User: What is the target, and where does the binder sit?

Advisor: It is bacterial 4-oxalocrotonate tautomerase. The small binder is modelled against the target's strands and neighboring helices. Nothing here is measured: structures and effects on binding are all computed.

User: The target sequence is MIVYKCLVNGRIAEPARERVREGLQRINAARFGVPPESLSVEFTEVAPGLWFTAGEPSQASMVLGSVPAGTDQPSRIALMDEVARMFSEITGAPYHDVMVVAADRSGA

The starting binder is SDLEQLLAVLDTLIEFVQDEDDKKALKELKKKAENGELTPEDVEKMPPRIELELQDGIYYLEIKFDDDDGDLIFRFYKEDDPDNYHELIFNLN

In silico complex, binder last:
Amino acid sequence: MIVYKCLVNGRIAEPARERVREGLQRINAARFGVPPESLSVEFTEVAPGLWFTAGEPSQASMVLGSVPAGTDQPSRIALMDEVARMFSEITGAPYHDVMVVAADRSGA
Amino acid sequence: SDLEQLLAVLDTLIEFVQDEDDKKALKELKKKAENGELTPEDVEKMPPRIELELQDGIYYLEIKFDDDDGDLIFRFYKEDDPDNYHELIFNLN
């Protein structure tokens, strides 16, 4: 089971959660051949008042997931970029404020 | 509460941090926070910089305590753009 976790700035309603889940499933299937049913997504809503960028209220969010071990850097960056754009389009978070972490999936 | 959100964030970070010593440090921080036992000294013992992506160190996490305000601060940034950082700030008072 491959897990993505999203630390969402503010609220994310169930329709948007489902669209993010479907987007992550599509991206991982296309890039790495991951079966959609093997990928799950969890969401944690983080109050907007807890996020700051350079001392000012922030619109940052974080998406944490993984790539296959041995994925080269360009492929890792391309996945991270596509995930950030998809998350931004669905949630309204500004693209440049979406932090994506793509850990190695080795050792499982 | 800020504590509840801190604990949820820690659970997420613990899952994705690959370095076993860093993961252990985060687990101990979580345990102290859960029990209401977290001190500035506990935060000072944390690794100075935690890699969120082991191979390239694309994202780092720094955890700090602002003793004046009682704030626990999680700072996230990319290795090649550290001035464009984002922070989660939890007040545990």
């Amino acid at each position: 089971m491959i897990v993505y976790k999203c630390l969402v700035n503010g609220r994310i309603a169930e329709p948007a959660r489902e669209r993010v889940r479907e987007g992550l499933q599509r991206i991982n299937a296309a890039r790495f051949g991951v079966p959609p049913e093997s990928l799950s997504v969890e969401f944690t809503e983080v109050a907007p008042g807890l996020w700051f960028t350079a001392g000012e209220p922030s619109q940052a969010s974080m998406v944490l997931g993984s790539v296959p071990a041995g994925t080269d850097q360009p492929s890792r960056i391309a996945l991270m970029d596509e995930v950030a754009r998809m998350f931004s389009e669905i949630t309204g978070a500004p693209y440049h404020d979406v932090m994506v972490v793509a850990a190695d999936r080795s050792g499982a | 509460s800020d504590l509840e959100q801190l604990l949820a964030v820690l659970d997420t970070l613990i899952e994705f941090v690959q370095d076993e010593d860093d993961k252990k440090a985060l687990k101990e921080l979580k345990k102290k926070a859960e029990n209401g036992e977290l001190t500035p000294e506990d935060v000072e013992k944390m690794p100075p910089r935690i890699e969120l992506e082991l191979q390239d160190g694309i994202y780092y996490l720094e955890i700090k305590f602002d003793d004046d305000d009682g704030d626990l601060i999680f700072r996230f940034y990319k290795e090649d753009d550290p001035d464009n950082y984002h922070e989660l700030i939890f007040n545990l008072n």

Is the binder's Q5L/F76N variant predicted to bind better or worse? Its Q5 touches target V46 and L50 and hydrogen-bonds to the A47 backbone, while its F76 rests on target M62 and M99.

Advisor: Far worse, by prediction, with no reliable placement on the target. Losing a hydrogen-bonding group and an aromatic ring could both matter.

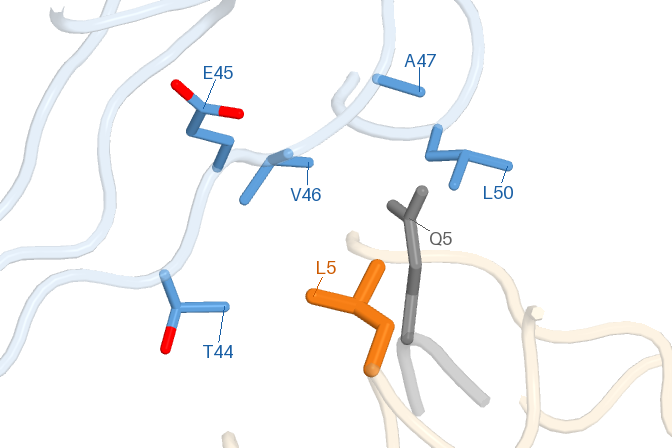
Q5L near target V46, A47 and L50, with the old side chain gray, the new orange and target residues blue. These views use one predicted model apiece and draw its polar contacts as dashes; the text goes by what most predictions agree on, which may be fewer bonds.

User: True or false: F16V/Q55E strengthens predicted binding. Binder F16 lies against target K5, L64 and G65, and binder Q55 hydrogen-bonds to target R76 and D104.

Advisor: False; predicted binding is far weaker, with no dependable pose. Valine may leave the ring's space unfilled, and glutamate may repel target D104.

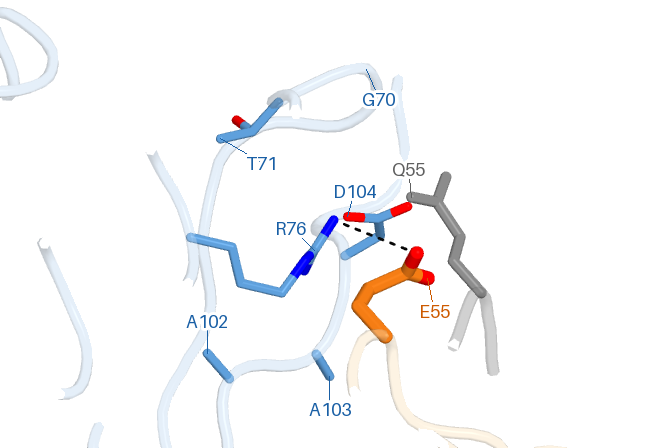
Q55E beside target R76 and D104.

User: Is L52E/F76Y/E87D a downgrade? Binder L52 touches target V101, F76 covers the two methionines, and binder E87 pairs backbones with target F52.

Advisor: Yes, a predicted downgrade. The backbone pairing survives, but binder E52 hardly reaches target V101, and Y76 keeps only target M62. Added polarity probably suits this greasy surface poorly.

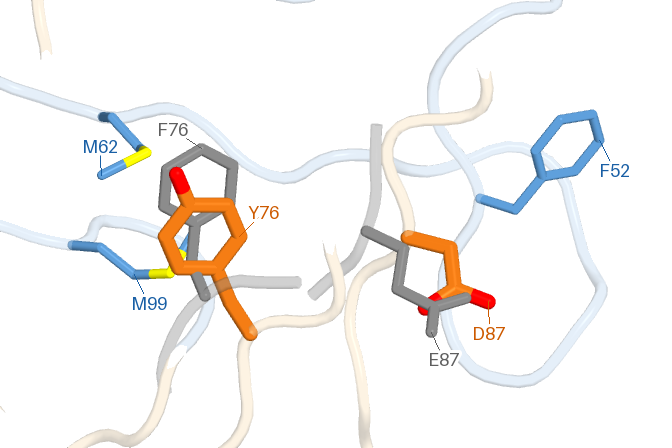
E87D and F76Y with target F52, M62 and M99.

User: Would F16L/E87D/L88P/I89L be expected to bind better or worse? Beyond positions 16 and 87, binder L88 touches target L50 and W51, and binder I89 bonds to the L50 backbone and touches target F52.

Advisor: Far worse in the model, which cannot place it confidently. Proline may distort the pairing strand, though the mutations cannot be separated.

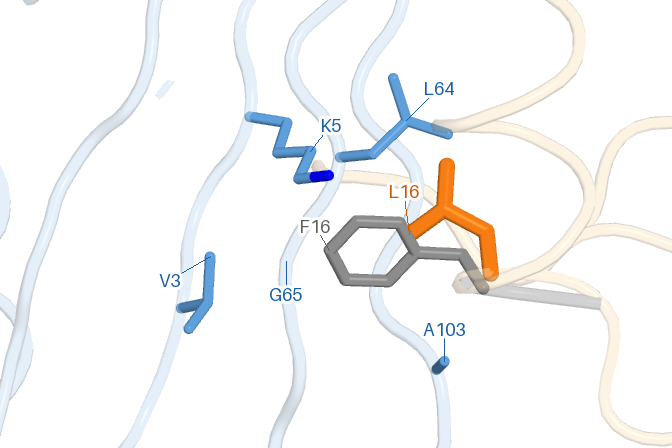
F16L, overlaid on the earlier pose, near target K5, L64 and G65.

User: True or false: D2R/E15L/I89Q/F90M strengthens computed binding. Binder D2 grazes target L50, E15 forms a salt bridge with target K5, I89 pairs with the target strand, and F90 leans on target L50.

Advisor: False; binding is predicted to fall sharply, leaving no trustworthy pose. Removing the salt bridge and reducing hydrophobic packing are plausible causes.

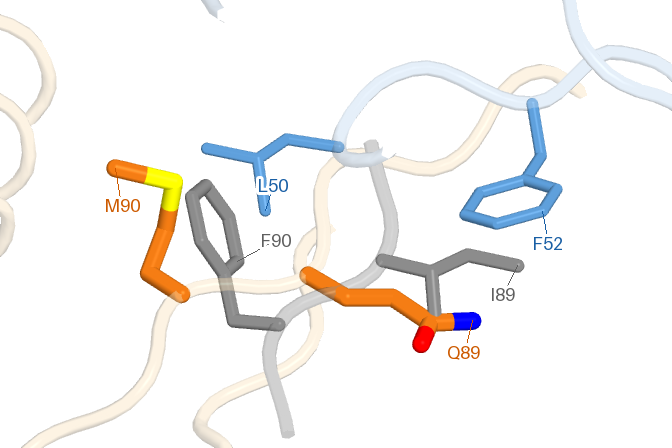
I89Q and F90M beside target L50 and F52.

User: Is Q18E/Y59R a downgrade? Binder Q18 brushes target A103 and D104, and binder Y59 lies across target M80, M99, V100 and V101.

Advisor: No, a predicted upgrade, and now the best design so far. Binder E18 and E53 both gain salt bridges to target R76, likely outweighing lost packing, as R59 retains only target M99. Binder Q55 also shifts toward target M80 and V100.

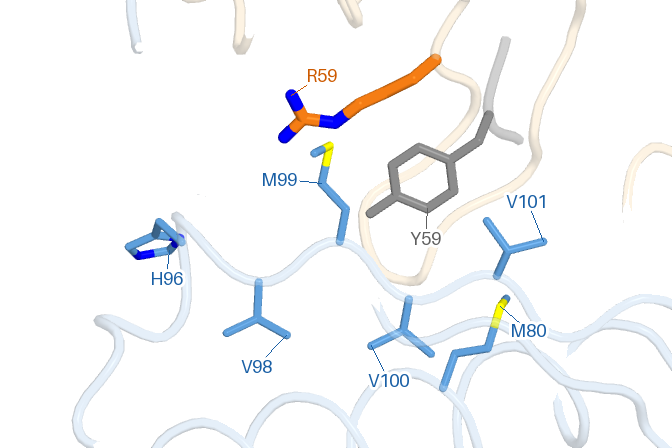
Y59R near target M80, M99, V100 and V101.

User: Is Q55M/H86N predicted to bind better or worse than that? Binder Q55 now nestles among target M80, D81, A84 and Y95, bonding to the V98 and V100 backbone. Binder H86 bonds to target T53 and H96 and touches A60, D97 and M99.

Advisor: Worse, as modelled. Binder N86 bonds to target W51, T53 and S58, but methionine cannot reproduce glutamine's side-chain hydrogen bonds. That may contribute, as may losing binder E18's salt bridge.

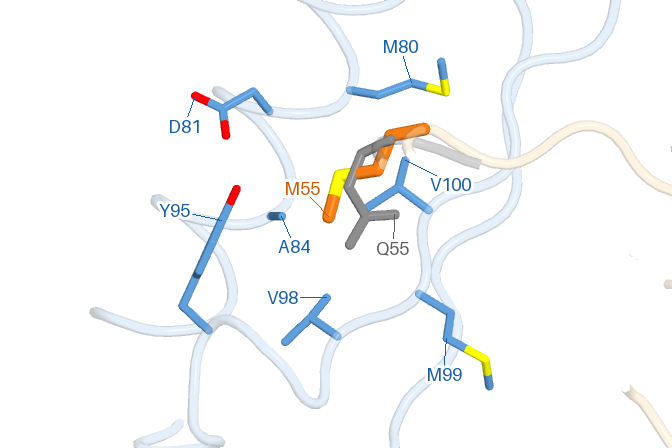
Q55M among target M80, A84, Y95 and V100.

User: True or false: D2A/E18Q/E53D/F90L strengthens modelled binding. Binder D2 grazes target L50, F90 rests on it, and E18 and E53 pair with target R76.

Advisor: False; weaker binding is predicted. Both salt bridges vanish, and binder L90 scarcely meets target L50. Neutral glutamine and shorter aspartate seem poorer partners for the arginine.

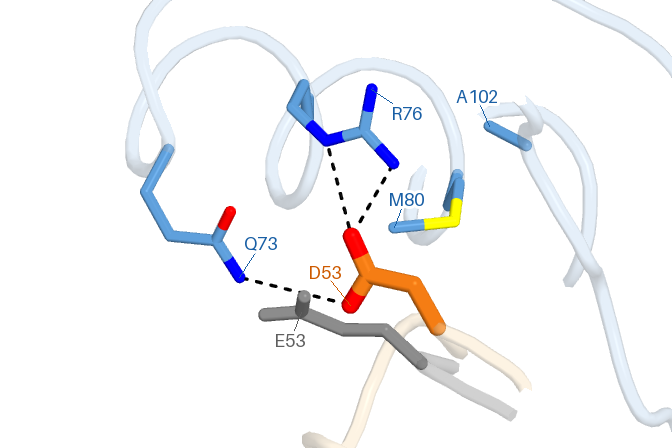
E53D near target Q73 and R76.

User: Is E53L/L54R/F76P a downgrade? Binder E53 engages target Q73 and R76, L54 touches target M99 and V101, and F76 covers target M62 and M99.

Advisor: Yes, a large predicted one. Binder R54 gains a bond to the target V98 backbone, but L53 merely touches target R76 and P76 loses target M62. The missing charge and a proline within a strand are likely liabilities.

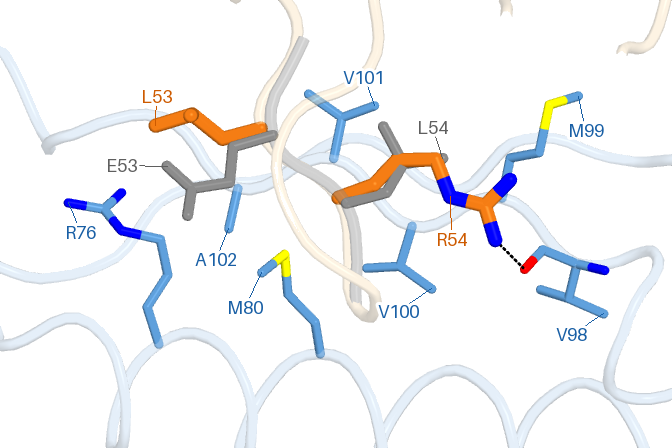
E53L and L54R near target R76, V98 and M99.

User: Would F16S/L54I/Q55V/D83I be expected to bind better or worse? Binder F16 covers target K5, L64 and G65, L54 touches target M99 and V101, Q55 bonds to the target backbone, and D83 skims target A54.

Advisor: Worse, the prediction says. Binder S16 keeps only target L64, I54 has no stable contact, and V55 moves to target Q73 and R76. Both bridges to R76 disappear, suggesting the loop sits less favorably.

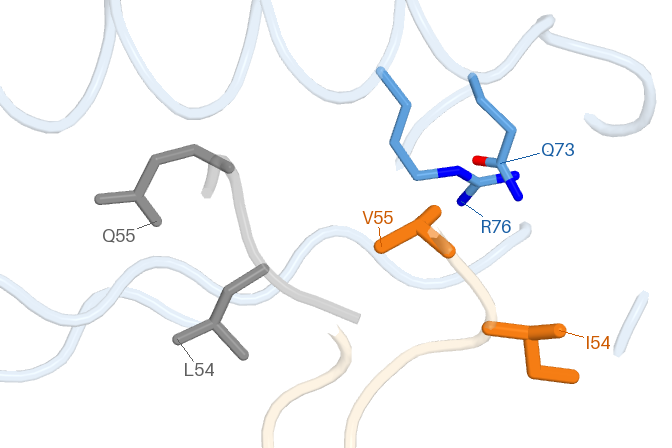
Q55V and L54I near target Q73 and R76, with the old binder overlaid on the new pose.

User: True or false: Q5D/Q55N/D83G strengthens predicted binding. Binder Q5 bonds to the target A47 backbone, Q55 to that of V98 and V100, and D83 skims target A54.

Advisor: True, predicted binding improves, making this the best design so far. Binder D5 keeps its bond and adds packing on target V46. N55 keeps both bonds and also pairs its own backbone with target V100. The shorter amide may draw the chains closer, though no mutation is tested alone.

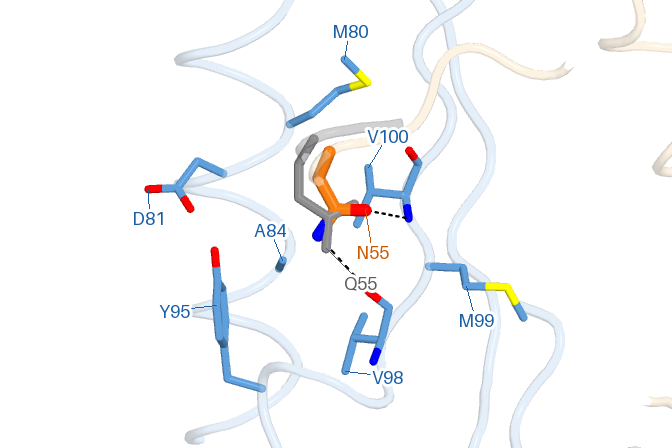
Q55N near target M80, V98 and V100.

User: Is F16W/L88I a downgrade from there? Binder F16 sits on target K5, L64 and G65, and L88 on target L50 and W51.

Advisor: Yes, a predicted downgrade. Binder I88 keeps its partners, and W16 adds target V3 and a bond to the G65 backbone. However, binder V9 loses target L7 and E15 loses its salt bridge, so the larger ring may displace the helix.

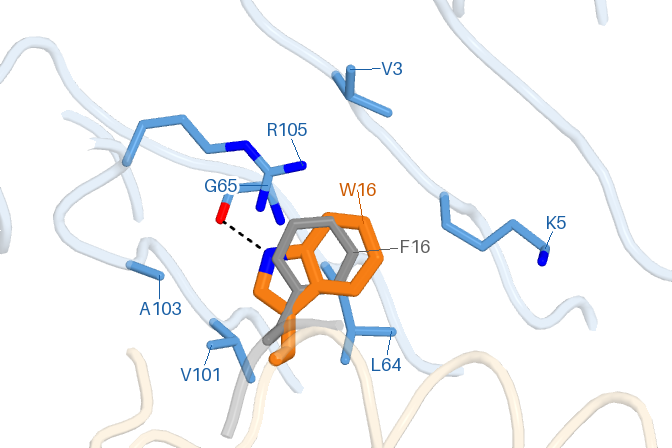
F16W against target V3, K5, L64 and G65.

User: Is V9E/L54F/G83E/I89V predicted to bind better or worse? Binder V9 touches target L7, L54 meets target M99 and V101, G83 skims target A54, and I89 engages target L50 and F52.

Advisor: Far worse, by prediction. Binder F54 gains packing and V89 keeps its contacts, but E9 and T12 slip from target L7, and D5 loses its backbone bond. A charge facing leucine probably unsettles the helix.

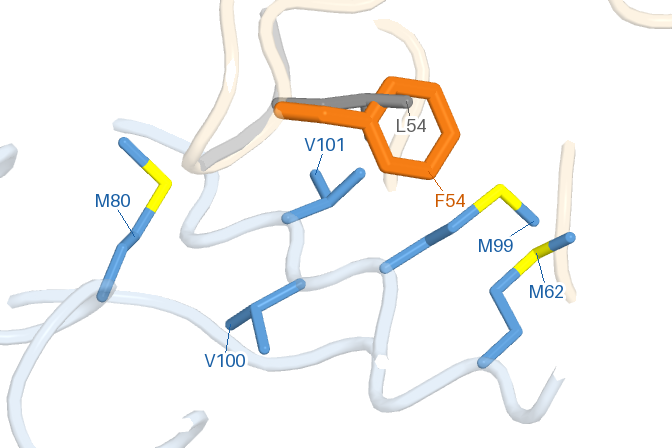
L54F among target M62, M99, V100 and V101.

User: True or false: L13Y/E53R/L88R strengthens computed binding. Binder L13 grazes target L64, E53 pairs with target R76, and L88 touches target L50 and W51.

Advisor: False; predicted binding drops steeply, without a credible pose. One new arginine would face the target's arginine and the other a hydrophobic patch, both likely unfavorable.

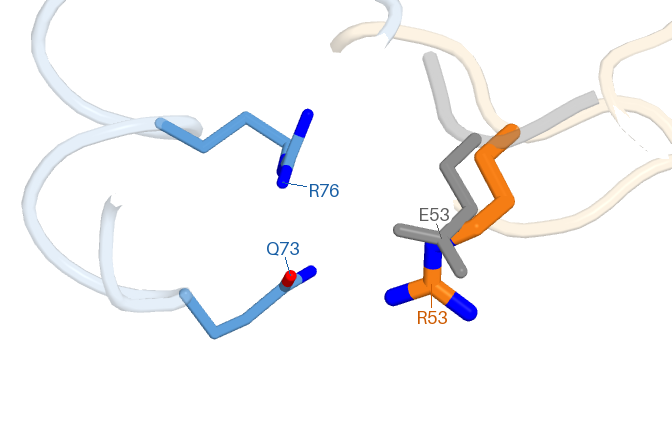
E53R near target Q73 and R76.

User: Is D5E/A8L/F76H a downgrade? Binder D5 engages target V46, A47 and L50, A8 brushes target T44, and F76 covers target M62 and M99.

Advisor: Yes, a severe one in the model, with placement uncertain. Bulkier residues may crowd the helix, and histidine may suit the methionines poorly.

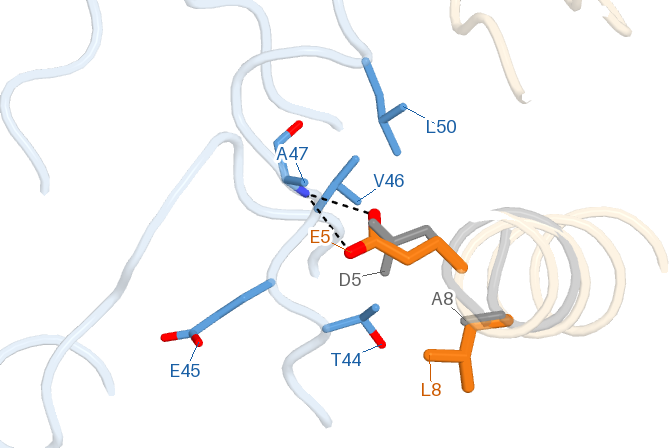
D5E and A8L near target T44, V46, A47 and L50.

User: Would D42S/L54T/E62V/D67E be expected to bind better or worse? Binder L54 touches target M99 and V101, while the other three have no lasting target contact.

Advisor: Better, by prediction, so it is kept. Binder T54 only grazes target M80, V100 and V101, the other three stay clear, and binder R59 regains target M99. These contacts do not really explain the gain.

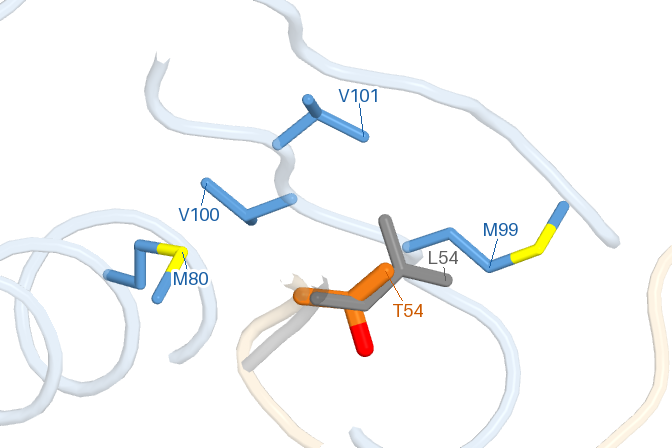
L54T near target M80, V100 and V101.

User: Which design is best overall?

Advisor: That variant, carrying Q5D/Q18E/D42S/L54T/Q55N/Y59R/E62V/D67E/D83G. It is predicted to bind far better than the start, with a confidently modelled interface.

Its sequence is SDLEDLLAVLDTLIEFVEDEDDKKALKELKKKAENGELTPESVEKMPPRIELETNDGIRYLVIKFDEDDGDLIFRFYKEDDPGNYHELIFNLN

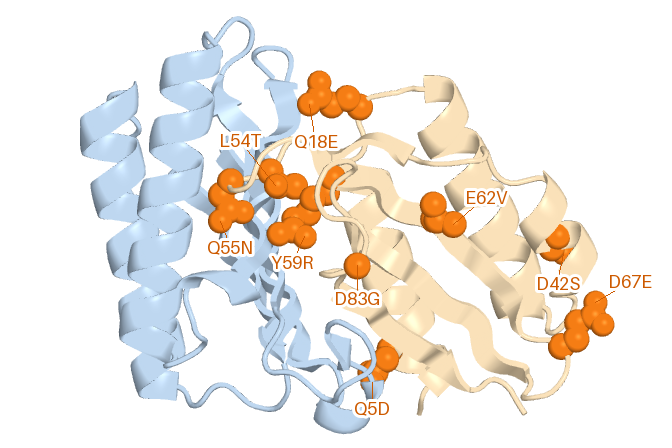
The final complex, with the target pale blue, the binder pale orange and mutated side chains as orange spheres.

User: What does this target want from a binder?

Advisor: Judging from combined mutations, the predictions favor glutamates at binder 18 and 53 for target R76, and at 15 for target K5. They favor a short amide at binder 55 for the target V98 and V100 backbone, and aspartate at 5 for that of A47.

Preferred packing comes from binder F16 on target K5 and L64, V9 and T12 on target L7, and F76 on target M62 and M99. Binder residues 86 to 90 should stay a strand, with H86 bonding to target T53, the backbone pairing with target L50 and F52, and hydrophobic side chains at 88 to 90.

The predictions disfavor prolines in strands, charges on the hydrophobic patches, positive charge facing target R76, and replacing binder F16 or F76. Extra bulk alone is no recipe: the variants with W16 and F54 gain local contacts yet are predicted to bind worse.